Nanobody design against a bacterial methylated-DNA methyltransferase DNA-binding domain

The starting design is a 122-residue nanobody that sits side-on against a helix of its target, a bacterial methylated-DNA-[protein]-cysteine S-methyltransferase DNA binding domain-containing protein. All structures and binding outcomes here are computed predictions, with nothing measured in the lab.

Target sequence: MSGPLYESIYRLVRQVPPGKVVTYGQVARVVGGCSARMVGFAMAALQEGMNVPWQRVINAKGRISPHGFGYGSALQKQLLEEEGIIFRPDGSIDFDVYGWLPAESFYREE

Starting nanobody: QVQLVESGGGVVQPGRSLRLSCAASGFPISEAINGWYRQAPGKQRELVASIDSDLGITNYADSVKGRFTISRDNSKNTMYLQMNSLKPEDTAVYYCATGEFDDEDEDITMHWGQGTQVTVSS

Structure prediction before any mutation:
């Protein structure tokens, strides 16, 4: 049963719409049986063609990763801005405006 | 300063085994997610195996499942990849990686080793 948890992480993140964001902890709690660390590691494991919008995963303070999961923080910011996200002057994202909550039906696919 | 140093790579015949080691310094691996990635010539980097510090959950790429085993020894701050039944398709540079988690920001910082070459050929 290799990778079912990583696949569940990716499936959830694919559902995040453009212009919306989730946190590592939020993803981990919805998927269940995984940690926020594992969510971050899963984003770093992506290959082109997997169509997972990794840029929409941010930390609990509303900030993008300093390392962009190895892709670069400038790229993550650029992609989010292209989706219509406006960063505050301190670099944070207003989660009340841009935060996303998954549909209840996702939680039951485990 | 965080450092990851891989060892154990080499040239082996198909069907043989190798054990890779990754010695970490500058942080305890017991507080991180740890893993191995590989990159073959002309291919993208791929996750091979991971082990999570909190839950102890391991994950393996389908191509290595049943042949490779990730483990760690927290007292030596070292992680391992046991690679059995090696195939030519396993030829790649293998990188150890660690995801250090910042509890205050709930953010992950990735650290990478320099890589070690594994070549499987007759």
């Amino acid at each position: 049963m290799s990778g079912p948890l990583y696949e569940s992480i990716y499936r959830l993140v694919r559902q995040v719409p453009p212009g919306k964001v989730v946190t590592y902890g939020q993803v981990a709690r919805v998927v269940g049986g995984c940690s926020a660390r594992m969510v971050g590691f899963a984003m770093a494991a992506l290959q082109e063609g997997m169509n997972v919008p990794w840029q929409r995963v941010i930390n609990a303070k509303g900030r993008i990763s300093p390392h962009g999961f190895g892709y670069g923080s400038a790229l993550q910011k650029q992609l989010l801005e292209e989706e219509g996200i406006i960063f505050r002057p301190d670099g944070s994202i207003d989660f009340d405006v841009y935060g996303w909550l998954p549909a209840e039906s996702f939680y039951r696919e485990e | 300063q965080v450092q990851l140093v891989e060892s154990g790579g080499g040239v082996v015949q198909p069907g043989r085994s190798l054990r890779l080691s990754c010695a970490a310094s500058g942080f305890p691996i017991s507080e991180a997610i740890n893993g191995w990635y590989r990159q073959a010539p002309g291919k993208q980097r791929e996750l091979v195996a991971s082990i999570d510090s909190d839950l102890g959950i391991t994950n393996y790429a389908d191509s290595v499942k049943g042949r490779f085993t990730i483990s760690r020894d927290n007292s030596k701050n070292t992680m391992y990849l046991q690679m059995n039944s090696l195939k030519p398709e396993d030829t790649a540079v293998y990188y150890c990686a660690t995801g250090e988690f910042d509890d205050e920001d709930e953010d992950i910082t990735m650290h990478w080793g320099q890589g070690t070459q594994v070549t499987v050929s007759s």

Numbering is sequential along each chain, with no antibody scheme. Binder residues I33, Y37, L47, S50, A97, I108 and M110 surround target F41. CDR2 lies near target S35, R37 and M38, while an acidic stretch of CDR3 reaches target N59, A60 and K61. Each step modifies the working design, the best one so far.

Step 1. With L55P in CDR2, predicted binding is stronger. Leucine rests against target C34, whereas proline has no lasting contact, and the salt bridge to target R37 passes from binder D54 to D52. Proline may help by restricting the loop's shape. L55P enters the working design.

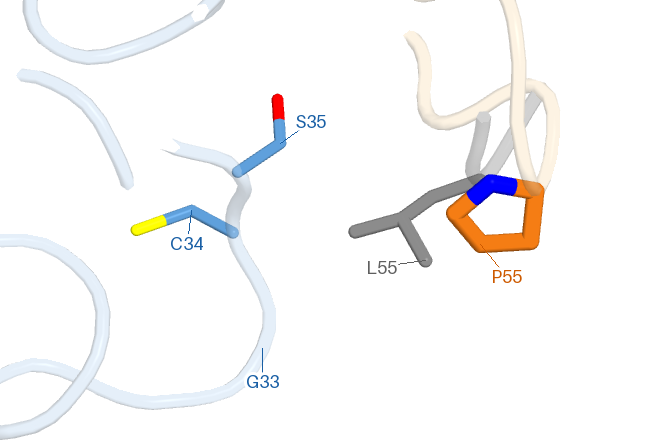
L55P near target G33, C34 and S35, with the old side chain gray, the new one orange and target residues blue. Dashes in these pictures mark polar contacts in a single prediction; the text counts only contacts that most of the models share.

Step 2. D52E is predicted to diminish binding sharply. Aspartate hydrogen-bonds to target S35 and pairs with R37. Glutamate keeps the hydrogen bond but trades the salt bridge for contact with target M38. The charge is unchanged, so the extra length probably fits poorly. D52 stays.

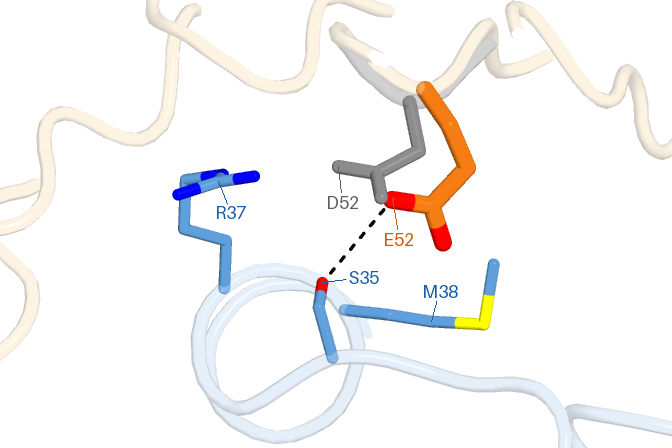
D52E beside target S35, R37 and M38.

Step 3. E104D and D105T together leave predicted binding about the same. Position 104 only grazes the target either way. T105 loses the salt bridge to target K61 but still touches it and keeps the backbone hydrogen bond to A60, suggesting that the charge is dispensable. Neither replacement is kept.

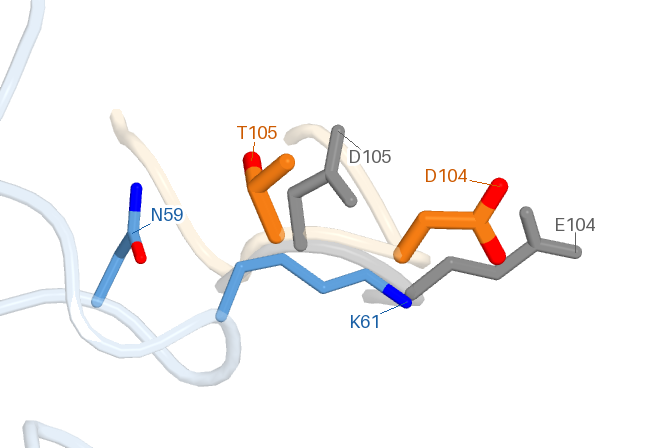
E104D and D105T with target N59 and K61.

Step 4. S50M is expected to hurt. Serine hydrogen-bonds to target Y6 and touches F41. Methionine contacts target L5, M38 and F41 but loses that bond, and binder N59 also leaves target Y6. A small hydroxyl seems to suit this spot better than hydrophobic bulk, and S50 remains.

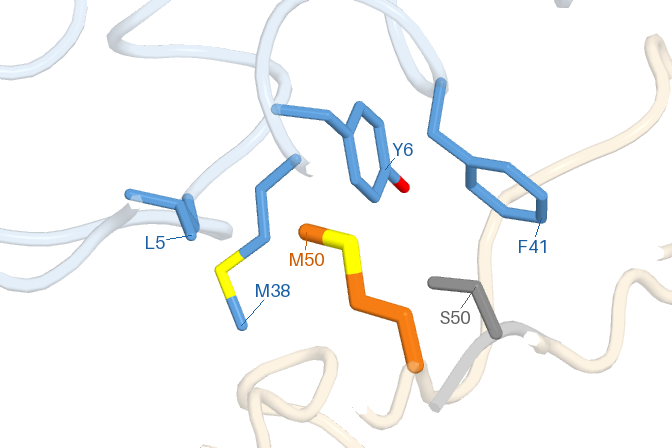
S50M among target L5, Y6, M38 and F41.

Step 5. For D52A with F101L, the predicted effect is strongly negative. No reliable bound arrangement emerges, so new contacts cannot be read. Alanine cannot make aspartate's polar bonds to target S35 and R37, a plausible cause, though F101L may contribute. Both are dropped.

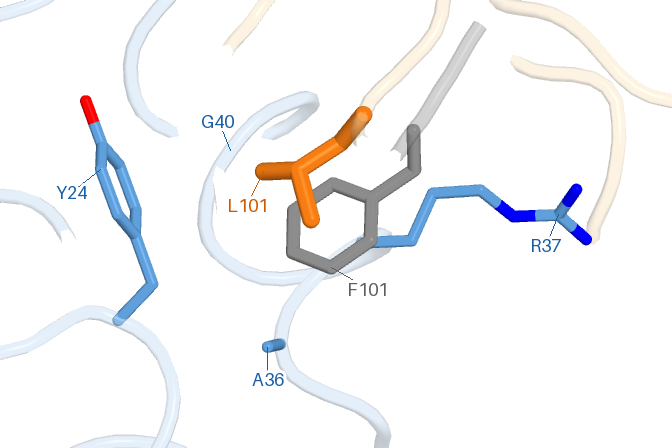
F101L with target Y24, A36, R37 and G40.

Step 6. F101M plus M110P makes little difference to predicted binding. M101 retains target A36 and R37 but loses Y24, while P110 keeps target A44 and exchanges F41 for F69. New framework contacts with the target's N-terminus may balance the losses. The working design is unchanged.

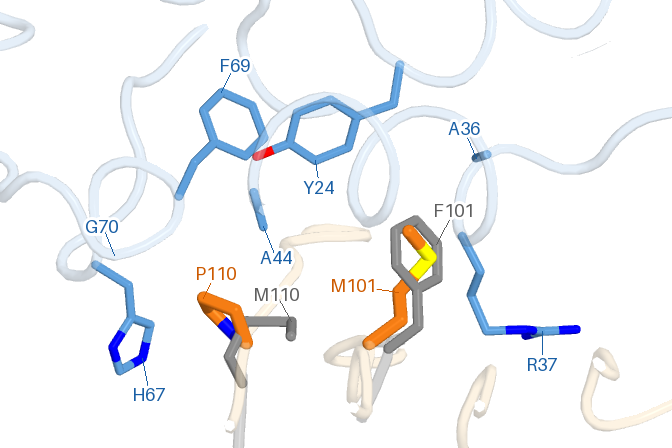
F101M and M110P with target Y24, A36, R37, A44 and F69.

Step 7. Combining G35T with D52E gives weaker predicted binding. The nanobody shifts, and E52 meets target Y6 and F41 instead of S35 and R37. T35 has no stable contact where glycine skimmed target F41, and binder I33 loses target R37 and M38. Either larger side chain could drive the movement, and neither is retained.

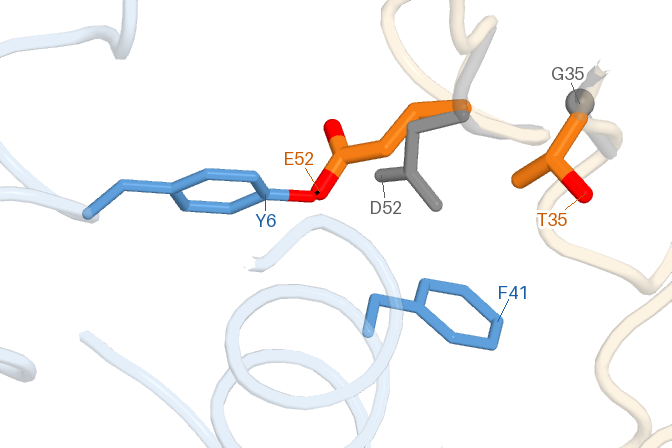
G35T and D52E with target Y6 and F41, the old binder overlaid on the new pose.

Step 8. D54R has a negative predicted effect. The backbone hydrogen bond from position 54 to target R37 disappears, arginine merely brushes target M38, and the binder moves. Repulsion between the new positive charge and target R37 is a reasonable explanation. D54 stays.

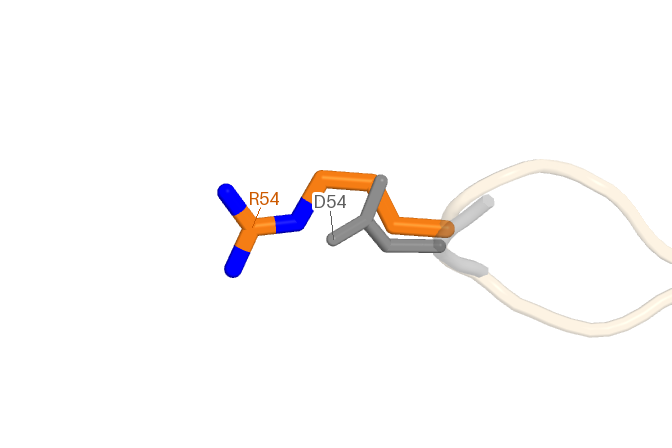
D54R with the old binder overlaid on the new pose and no target residue near enough to draw.

Step 9. D52T and N59I are together expected to hurt badly. Beforehand, binder D52 holds target S35 and R37, and binder N59 lies against target Y6. The variant has no dependable placement. Losing the aspartate again looks costly, but the two effects cannot be separated. Both are discarded.

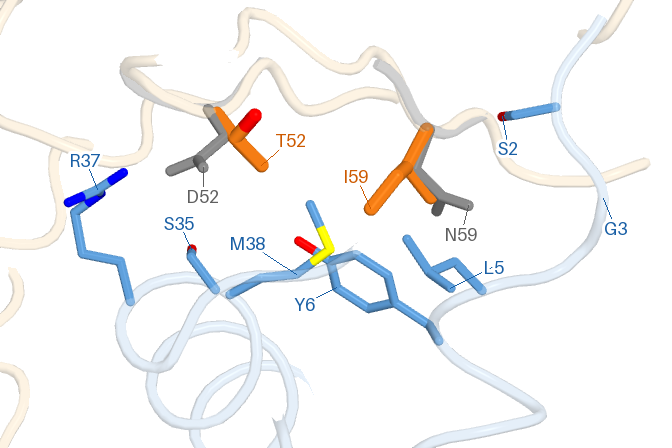
D52T and N59I laid onto the earlier pose, with target Y6, S35, R37 and M38.

Step 10. F101M alone is predicted to boost binding. Methionine touches target Y24, A36 and R37, just as phenylalanine does, while binder Y37 regains a hydrogen bond to the backbone of target F41 and binder L47 regains contact with that residue. The flexible chain may fit more easily than a rigid ring, which suggests that M110P cancels a gain in step 6. F101M joins the working design.

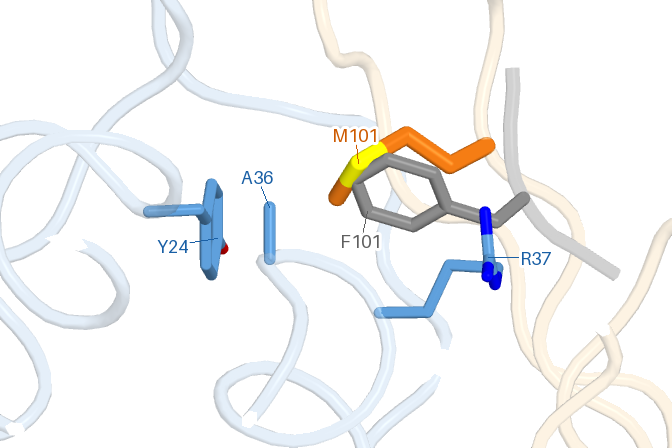
F101M against target Y24, A36 and R37.

Step 11. With E31R and D105T, the predicted effect is neutral. Position 31 hardly reaches target R37 with either charge, and T105 preserves the contacts with target A60 and K61. Binder E106 adds hydrogen bonds to the backbones of target Y24 and A60, without evident benefit. The pair is set aside.

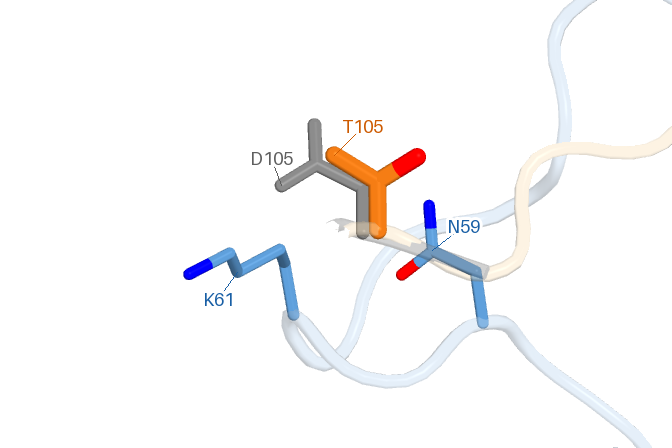
D105T near target N59 and K61.

Step 12. D105N leaves predicted binding essentially level. Like aspartate, asparagine lies against target K61 and bonds to A60 through its backbone. That bond needs no particular side chain, which may explain the tolerance. The replacement is not adopted.

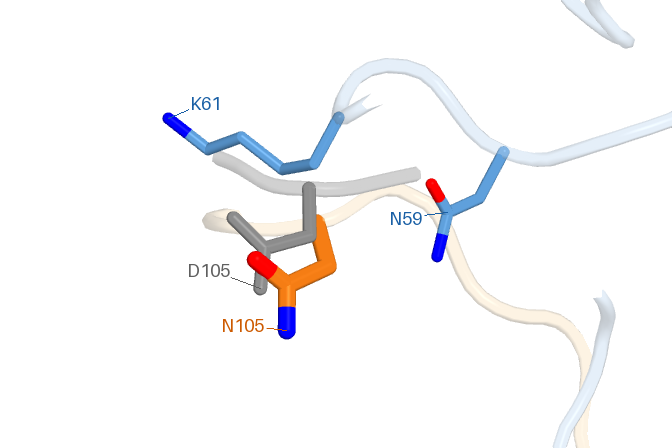
D105N near target N59 and K61.

Step 13. I33V with I108F is expected neither to help nor to hurt. V33 keeps target R37, M38 and F41. F108 gains target G40 and F41 but gives up H67, including a backbone hydrogen bond. Binder D52 loses its salt bridge here, so that bond alone probably does not explain step 2. Neither replacement carries forward.

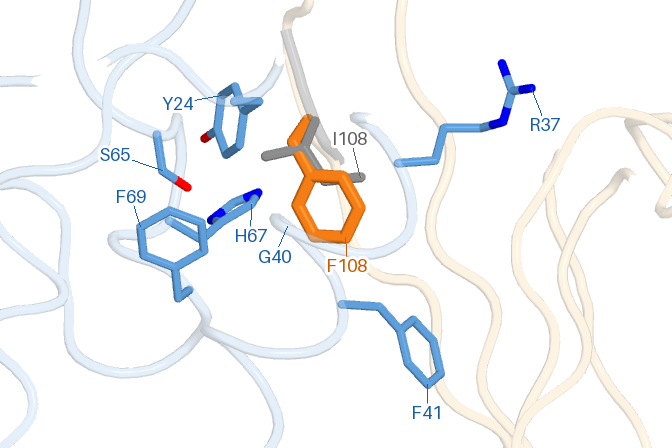
I108F among target Y24, G40, F41, H67 and F69.

Step 14. Predicted binding is weaker with D107E. Aspartate hydrogen-bonds to target N59 and S65 and touches P66, whereas glutamate keeps only P66. Binder M110 also loses target G68 and F69. The longer side chain probably carries its carboxylate past those polar partners. D107 remains.

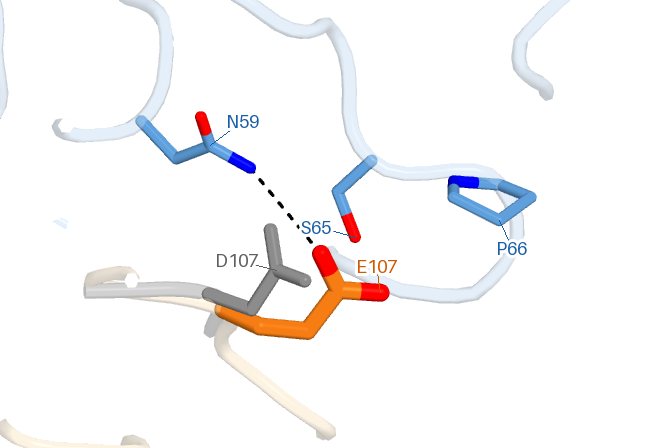
D107E beside target N59, S65 and P66.

Step 15. N34L has no appreciable predicted effect. Both side chains only skim target F41, so a more hydrophobic one seems to have little to gain. Contact changes elsewhere go both ways, and N34 stays.

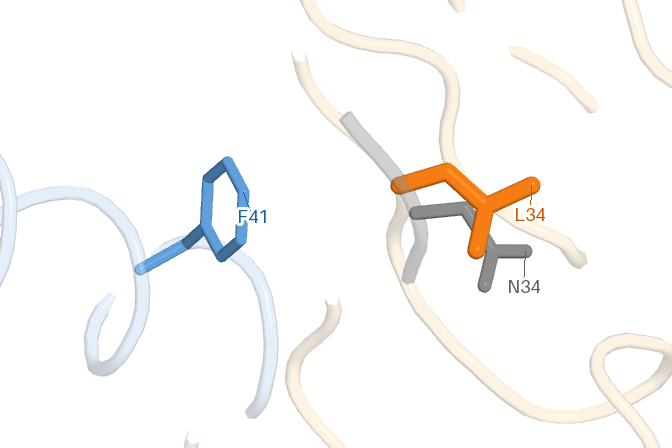
N34L near target F41.

Step 16. D105T with I108F is expected to help. T105 maintains the contacts with target A60 and K61. F108 leaves target H67, keeps Y24 and F69, and adds R37, G40 and F41, an aromatic-rich patch that plausibly suits a ring. Binder E106 gains hydrogen bonds to the backbones of target Y24 and A60. Both replacements also appear in neutral pairs and neither is tested alone, so the credit belongs to the combination, which is kept.

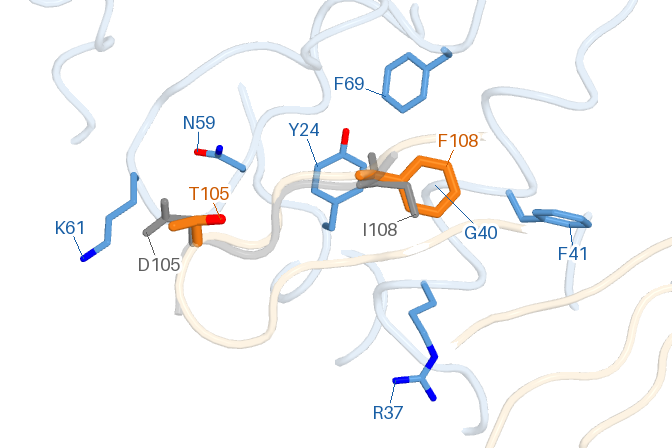
D105T and I108F with target Y24, R37, F41, K61 and F69.

The best design overall carries L55P, F101M, D105T and I108F. Its predicted binding is much stronger than the starting design's, and its interface is modelled with confidence.

Final nanobody: QVQLVESGGGVVQPGRSLRLSCAASGFPISEAINGWYRQAPGKQRELVASIDSDPGITNYADSVKGRFTISRDNSKNTMYLQMNSLKPEDTAVYYCATGEMDDETEDFTMHWGQGTQVTVSS

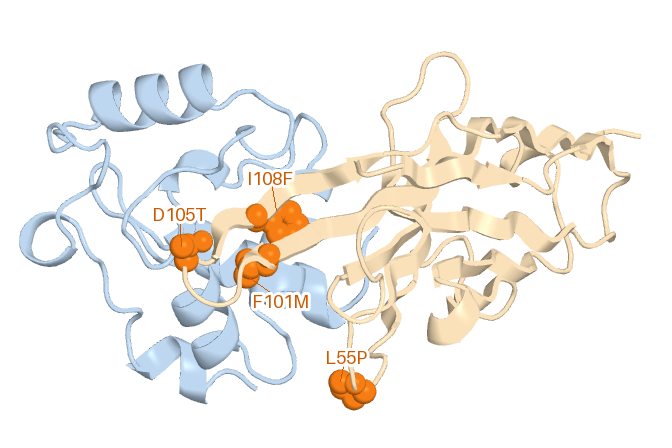
The final complex, with the target pale blue, the binder pale orange and side chains that differ from the start as orange spheres.

The predictions favor a largely hydrophobic cradle for target F41, formed by binder I33, Y37, L47, A97, F108 and M110. Beside it, they favor short polar side chains: serine at 50 for target Y6, aspartate at 52 for target S35 and R37, and aspartate at 107 for target N59. Proline is preferred to leucine at 55, and methionine to phenylalanine at 101. Position 105 bonds through its backbone and tolerates losing its charge, with threonine favored alongside phenylalanine at 108.

The predictions argue against lengthening the aspartates at 52 and 107, putting hydrophobic bulk at 50, or placing arginine at 54 near target R37. Binder D52 deserves the most care, since every variant that replaces it has weaker predicted binding.